Mutating a minibinder against a bacterial protein

Our target is a bacterial sulfatase-modifying factor enzyme-like domain-containing protein.

Target sequence: MYQYGGLTFIGNQSNKFAYDNEEPVHKVYLEPFQFASQPVLNGEYQEFIDCGGYHQSCYWLSDAWKVVNQQQWHAPLYWEKIEGKWWYMTLAGMQLVDGNAPVCHVSYFEALAYARWKSLQQEGVRLATEFEWEYVARNNTVEGNLRNFNSLQPMVYNGKKNLNQVLQLFGDVWEWTQSSYSNYPGYHSEQGPLGEYNGKFMSGQVVLRGGSCVTPADHIRATYRNFFYPLIDGSLVGFV

Starting minibinder sequence: GAEEYFREKAQEIIFKYERSLSEIEEDARENYDEITEEDVIDSYLEALKETREEERELMKEFREYLN

Folding the sequences together gives this model.
Amino acid sequence: MYQYGGLTFIGNQSNKFAYDNEEPVHKVYLEPFQFASQPVLNGEYQEFIDCGGYHQSCYWLSDAWKVVNQQQWHAPLYWEKIEGKWWYMTLAGMQLVDGNAPVCHVSYFEALAYARWKSLQQEGVRLATEFEWEYVARNNTVEGNLRNFNSLQPMVYNGKKNLNQVLQLFGDVWEWTQSSYSNYPGYHSEQGPLGEYNGKFMSGQVVLRGGSCVTPADHIRATYRNFFYPLIDGSLVGFV
Amino acid sequence: GAEEYFREKAQEIIFKYERSLSEIEEDARENYDEITEEDVIDSYLEALKETREEERELMKEFREYLN
């Protein structure tokens, strides 16, 4: 999906509730970019596994490669190959991996490694920035496979596909961006313990957007910023 | 039945891991003067290691069940 970009505003512009890290509203310039029409799917990610992605250091950041070897990562968390078929452990029990559902339980390290591998096949493939994500998301209704939808797992998109449509932007899985978590220009921290914690624990975390299938619908918005350390593969994380 | 057993065991492992992640974050928030980001990352890695060990044991049971 082509996005024109240009000079734009990022951050909460409404009078509705938003966390302080969603403010202040500030200007950014976005180069034109393309945005994926849906999250990376299990079947697409499996191609990375099958091509030996977990065994070739060239796709991984140095810190990532260390973790991959120390923790003996060979696939996303909870995946296991049994008799030539991939299975995964879910809240609904043991299931065969559905190649058409969004990939889940992948760290930022894995999402970036996939993007680097994929970029060798398709020029320009990368993770979106949080600003690119927000630019796309703000023109979409906040609806999707969120907690109020009651699936409690990422879902296969069964609707009509359209080249001009971005699918599953909210819900299913939290989506990794390439953006390091940092305060917006003009941000003023609150005094006290929370402000001190937030100021001290910003190094090394990466922004996620969109919410997951367990995120309450009234808790998520286009400007909502989640963040985890890059090794985290829990909390229904995936990418687009 | 067996499907319910595996579902309940899977949920126990998943919820335990997610609880560990939340507890690590909360402990850092409450003790930010004493706990570094390196300490937090080390704790996450240990929680993941324990979770993978539990998951592998359940998958071993499941593999035997499928046979």

Nothing here is measured: all structures and binding effects are computational predictions.

We begin with Y32Q and E55W, and predicted affinity is lower. In the binder's loop, glutamine gives up the hydrogen bond that Tyr32 makes to target Glu196, along with its contact with Pro193. On the binder's second helix, Trp55 removes a negative charge near target Glu80 and reaches more of the surface. Those extra contacts bring no net benefit, though we cannot separate the two mutations. The starting design remains the incumbent, our best so far.

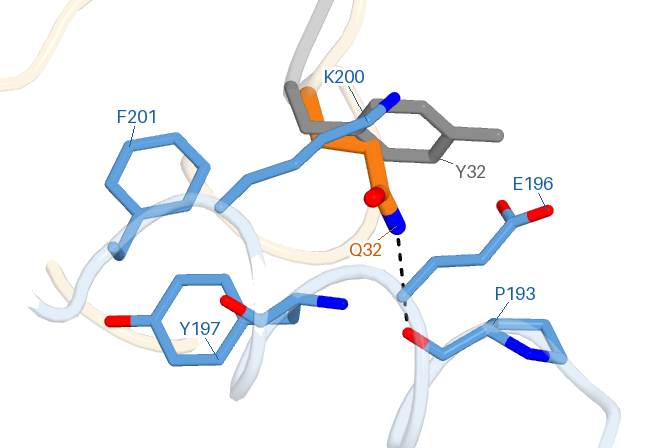
Y32Q beside target Pro193, Glu196 and Tyr197, with the old side chain gray, the new one orange and target residues blue. In every panel, a dashed line is a polar contact in that particular model; the text goes by what most predictions agree on, which may be fewer bonds.

Next come E55A and M59F, and the modelled interface improves. Alanine also removes the charge near target Glu80, while staying against Met89. One helical turn along, binder Phe59 keeps methionine's contacts with target Glu80, Ile82 and Met94 and adds Tyr78, Trp87, Tyr88 and Met89. An aromatic ring plausibly suits this largely hydrophobic patch, but relief of charge repulsion may matter too. We carry both mutations forward.

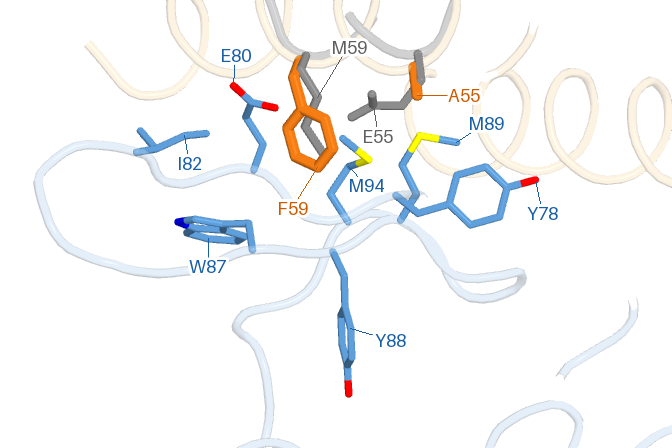
M59F and E55A among target Tyr78, Glu80, Trp87, Met89 and Met94.

On this new incumbent, A10S with Y44L is predicted to be neutral. Serine, on the binder's first helix, touches target Met89 just as alanine does. Leucine, on the second, keeps target Tyr229 and Ile232 but loses Leu231, suggesting that a smaller hydrophobic side chain can do much of tyrosine's job. Neither mutation is kept.

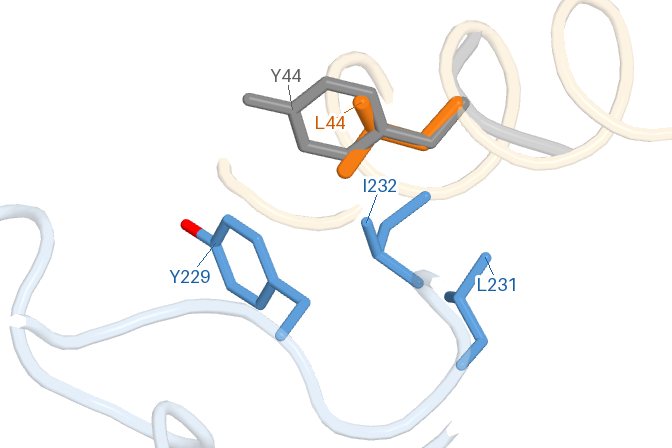
Y44L beside target Tyr229, Leu231 and Ile232.

Pairing R29Y with Y44L also leaves the ranking about the same. Binder Tyr29 extends the contact with target Tyr197 to Pro193 and Leu194, and this time Leu44 retains all of its predecessor's partners. Elsewhere, binder Arg63 loses a salt bridge to target Glu80. Gains and losses may cancel, and the incumbent stays.

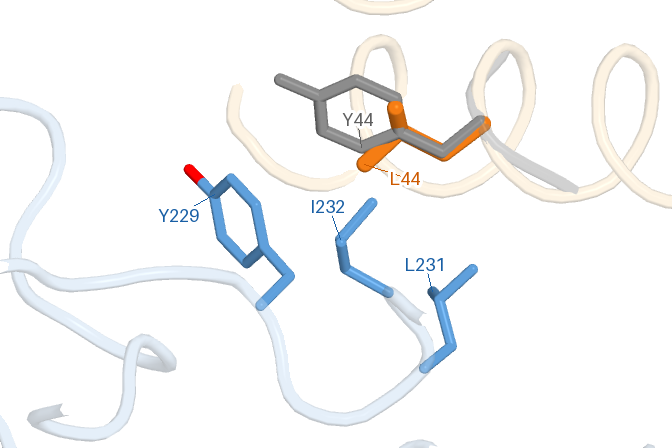
Y44L in the variant with R29Y, alongside target Tyr229, Leu231 and Ile232.

Now take Y32P and E38Q: predicted affinity is essentially unchanged. Binder position 38 has no lasting contact with the target either way. Proline in the loop still touches target Glu196, but loses the hydrogen bond to it and the contacts with Pro193, Tyr197, Lys200 and Phe201. The contacts do not explain why this costs so little. We keep the incumbent.

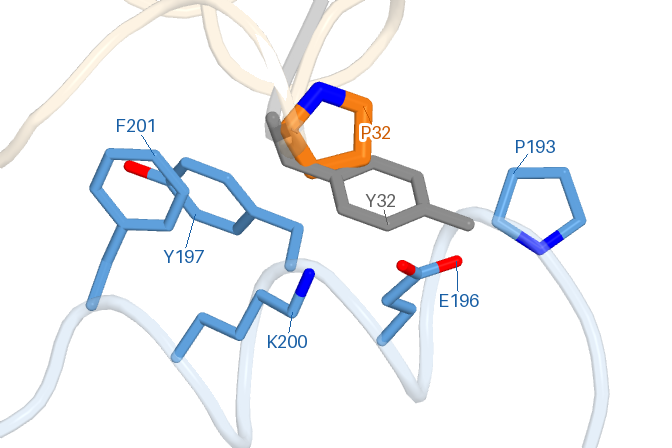
Y32P near target Pro193, Glu196, Tyr197, Lys200 and Phe201.

The variant with R52W and F62V ranks far lower. Binder Arg52 forms a salt bridge with target Asp233 and a hydrogen bond to the backbone of Ala75, while lying against Trp73 and Leu77. Uncharged tryptophan keeps only Leu77. Further along that helix, the small Val62 touches target Ile82 but no longer reaches Trp87 or Met94. Either the polar or the hydrophobic losses could account for the drop.

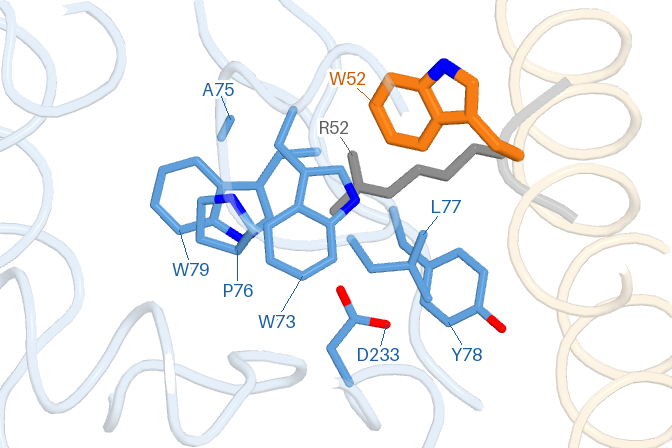
R52W with target Trp73, Ala75, Leu77 and Asp233.

With A10V, F15K, Y17L and R52H, the design is less likely to bind, by the model. Binder Val10 gains target Thr90 and Met94, but Lys15 lets go of target Leu91. Binder Leu17 and His52 both lose their predecessors' polar links to target Asp233, although the histidine hydrogen-bonds to Trp73. Leaving that aspartate without these partners may contribute, and the variant is set aside.

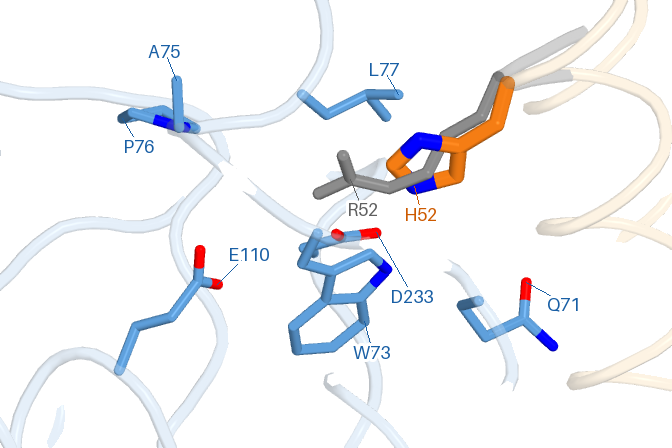
R52H with target Trp73, Ala75, Leu77 and Asp233.

Combining E18Q, R29Y, Y44L and F62Y is predicted to be beneficial. Binder Gln18 gives up glutamate's hydrogen bonds to target Ser235, while binder Tyr29 adds target Leu194. On the second helix, Leu44 holds target Tyr229 and Ile232, Tyr62 holds target Trp87 and Met94, and the unchanged Thr51 gains a hydrogen bond to target Tyr78.

Because R29Y and Y44L are neutral as a pair, the gain probably involves E18Q or F62Y, perhaps in concert with them. Glutamine might spare the cost of burying a charge, but the contacts offer no clear explanation. All four mutations enter the incumbent.

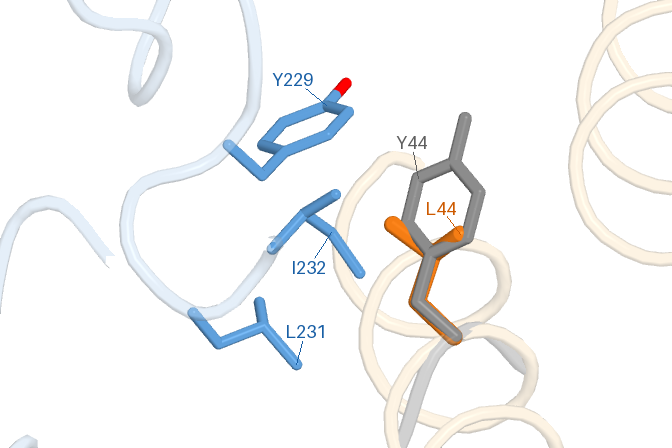
Y44L in the four-mutation variant, beside target Tyr229, Leu231 and Ile232.

From there we try F6Y, A28R, L48M and A55S, and the modelled interface deteriorates. Binder Tyr6 only grazes target Met94, and binder Met48 trades target Leu77 for Leu231. The serine keeps alanine's partners, and the arginine adds a hydrogen bond to target Tyr229. Looser hydrophobic packing may outweigh that new bond. The incumbent stands.

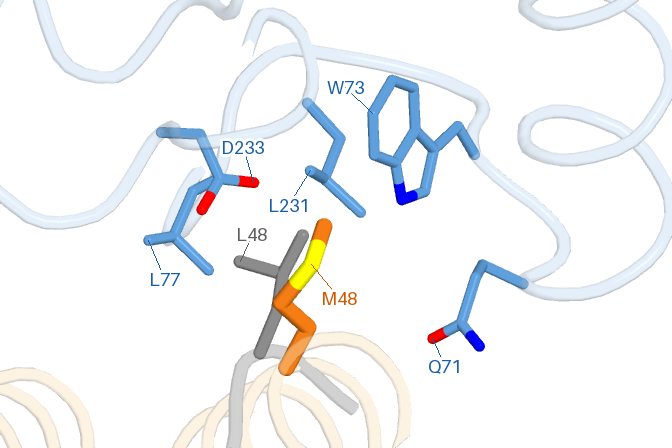
L48M among target Trp73, Leu77 and Leu231.

Q11R, I35W, T51I and F59I together lower predicted affinity. Binder Arg11 loses the hydrogen bond to the backbone of target Leu91, and binder Ile51, lacking a hydroxyl, loses the one to target Tyr78. The loop tryptophan hardly engages the target. Binder Ile59 falls short of target Trp87, Tyr88 and Met89, which fits a preference for a ring here without proving it. None is retained.

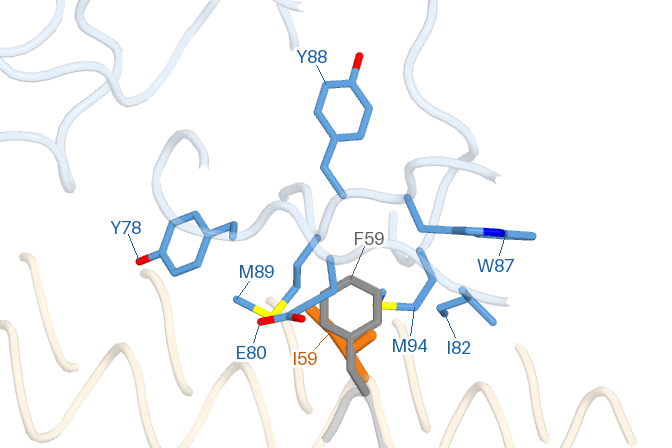
F59I facing target Ile82, Trp87, Tyr88, Met89 and Met94.

The pair I14L and D33H ranks about level with the incumbent, which stays. Binder Leu14 meets the same target residues as isoleucine: Tyr78, Met89, Thr90 and Leu91. Histidine removes a negative charge from the binder's loop near target Glu196, so that repulsion appears to cost little.

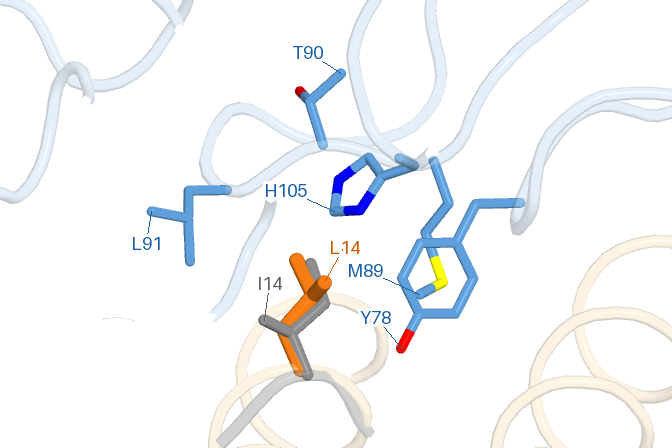
I14L against target Tyr78, Met89, Thr90 and Leu91.

When E25L accompanies Y32P, the result is predicted to be deleterious. Binder Leu25 loses glutamate's contact with target Phe239, and proline again keeps only target Glu196. Remember that this proline is tolerated alongside E38Q. The penalty may therefore come from E25L, or from proline behaving differently in the present background. We keep neither.

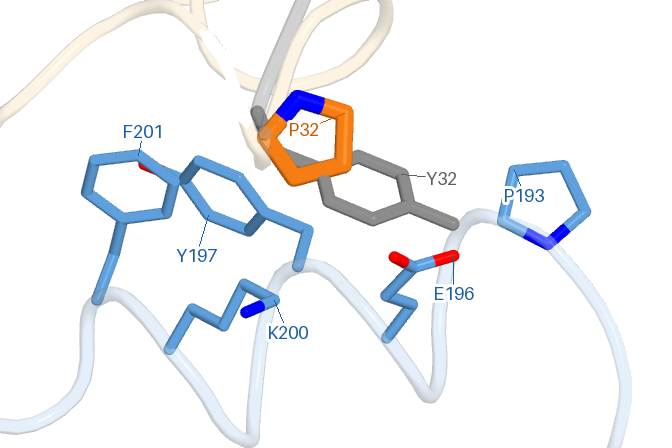
Y32P in the variant with E25L, near target Glu196, Tyr197, Lys200 and Phe201.

F6H, D33V, A55D and R63M make the design far less likely to bind, by the model. It cannot be placed reliably on the target, so we can reason only from the incumbent, which we retain. There, binder Phe6 touches target Met94, and binder Arg63 pairs with target Glu80. Removing that positive charge while returning an acid to binder position 55, beside target Tyr78 and Met89, could be especially unfavorable.

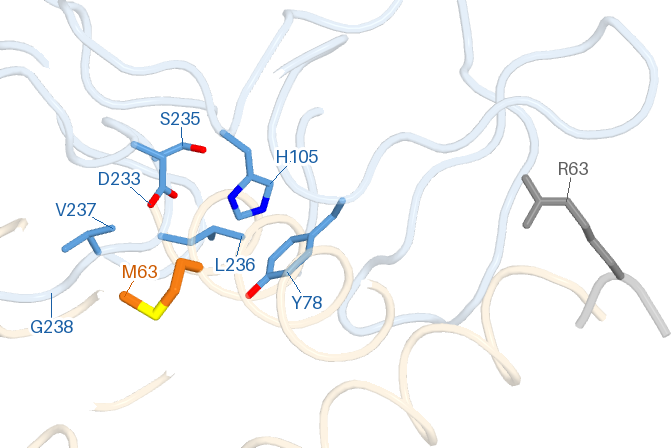
R63M, with the variant laid onto the incumbent's pose and target Tyr78, His105, Asp233 and Ser235 drawn.

Consider I13F, E25D, L45I and R52P, which rank far lower and are discarded. Again the bound arrangement is uncertain. In the incumbent, these positions touch target residues including Met89, Phe239, Val67 and Trp73, respectively. Proline lacks the backbone hydrogen that a helix needs, so disruption of the binder's second helix is a reasonable suspicion, though the other mutations may share the blame.

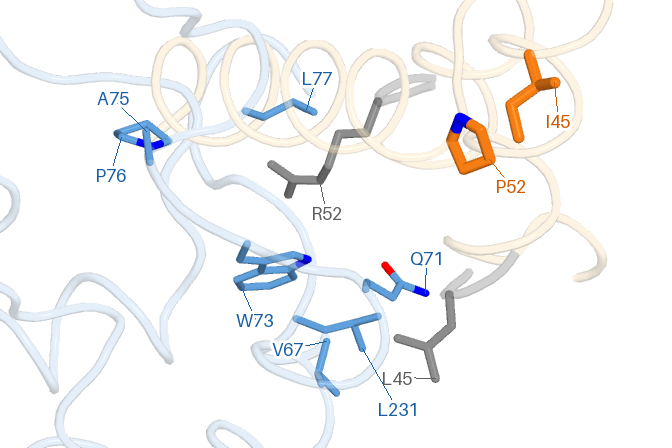
R52P and L45I, laid onto the incumbent's pose, near target Val67, Gln71, Trp73 and Leu77.

For Y17F, L21E, Y29M and E37L, predicted affinity is lower. Binder Glu37 hydrogen-bonds to target Ser203 and Tyr229, which leucine's side chain cannot do, and binder Met29 loses target Leu194. The new phenylalanine touches target Gly234 and the new glutamate hydrogen-bonds to target Ser235, apparently without making up the difference. The incumbent is unchanged.

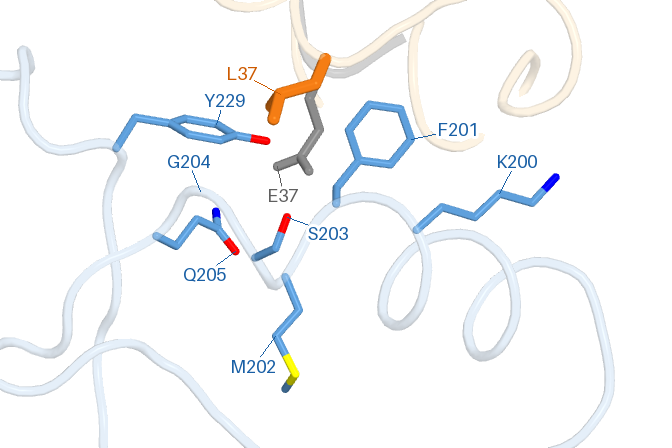
E37L beside target Phe201, Ser203 and Tyr229.

With Y17R, E37N, V40A and I41M, the modelled interface deteriorates sharply. Binder Arg17 gains a salt bridge to target Asp233, and the methionine adds target Leu231. However, the shorter binder residues Asn37 and Ala40 both lose target Phe201, even though asparagine preserves some hydrogen bonding. Binder Leu48 also parts from target Trp73 and Leu77, suggesting that the second helix sits less snugly. We leave this variant behind.

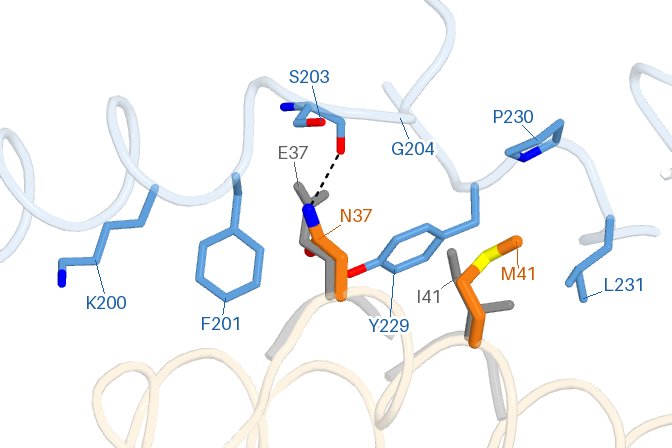
E37N and I41M near target Phe201, Ser203, Tyr229 and Leu231.

L58G with Y62K is predicted to be strongly deleterious, and no dependable bound structure emerges. In the incumbent, binder Leu58 and Tyr62 both cover target Met94, and the tyrosine also meets Trp87. Glycine removes a side chain and tends to destabilize helices, while lysine brings charge to a hydrophobic patch. Either could explain the result, and neither is kept.

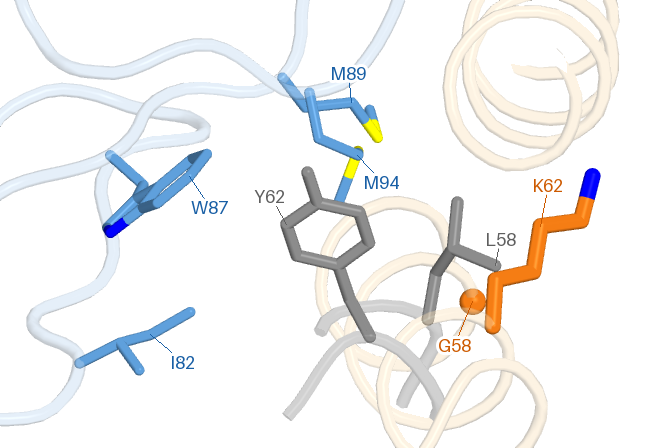
Y62K and L58G, laid onto the incumbent's pose, by target Ile82, Trp87, Met89 and Met94.

Our best design overall is therefore the incumbent carrying E18Q, R29Y, Y44L, E55A, M59F and F62Y. It ranks far higher than the start, and its interface is predicted with confidence.

Final sequence: GAEEYFREKAQEIIFKYQRSLSEIEEDAYENYDEITEEDVIDSLLEALKETREEARELFKEYREYLN

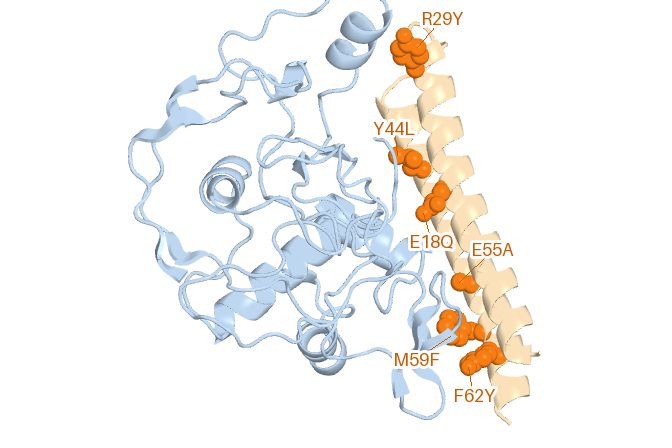
The final complex, with the target pale blue, the binder pale orange and side chains that differ from the start as orange spheres.

So what does this target want? Bearing in mind that the mutations come in groups, the predictions favor hydrophobic cover over target Ile82, Trp87, Met89 and Met94: aromatic rings at binder positions 59 and 62, leucine at 58, and a small, uncharged alanine at 55. Along the same helix, they favor keeping binder Leu48, Thr51 and Arg52 against target Trp73, Leu77 and Tyr78. Around target Phe201, Ser203 and Tyr229, they favor the hydrogen bonds of binder Glu37 and the bulk of Val40. Binder positions 14 and 44 appear to accept leucine.

The predictions argue against charge at binder positions 55 and 62, against proline or glycine within the second helix, and against shrinking the side chains that reach target Trp87 or Phe201. A new hydrogen bond or salt bridge is no assurance of higher predicted affinity when existing packing is lost along the way.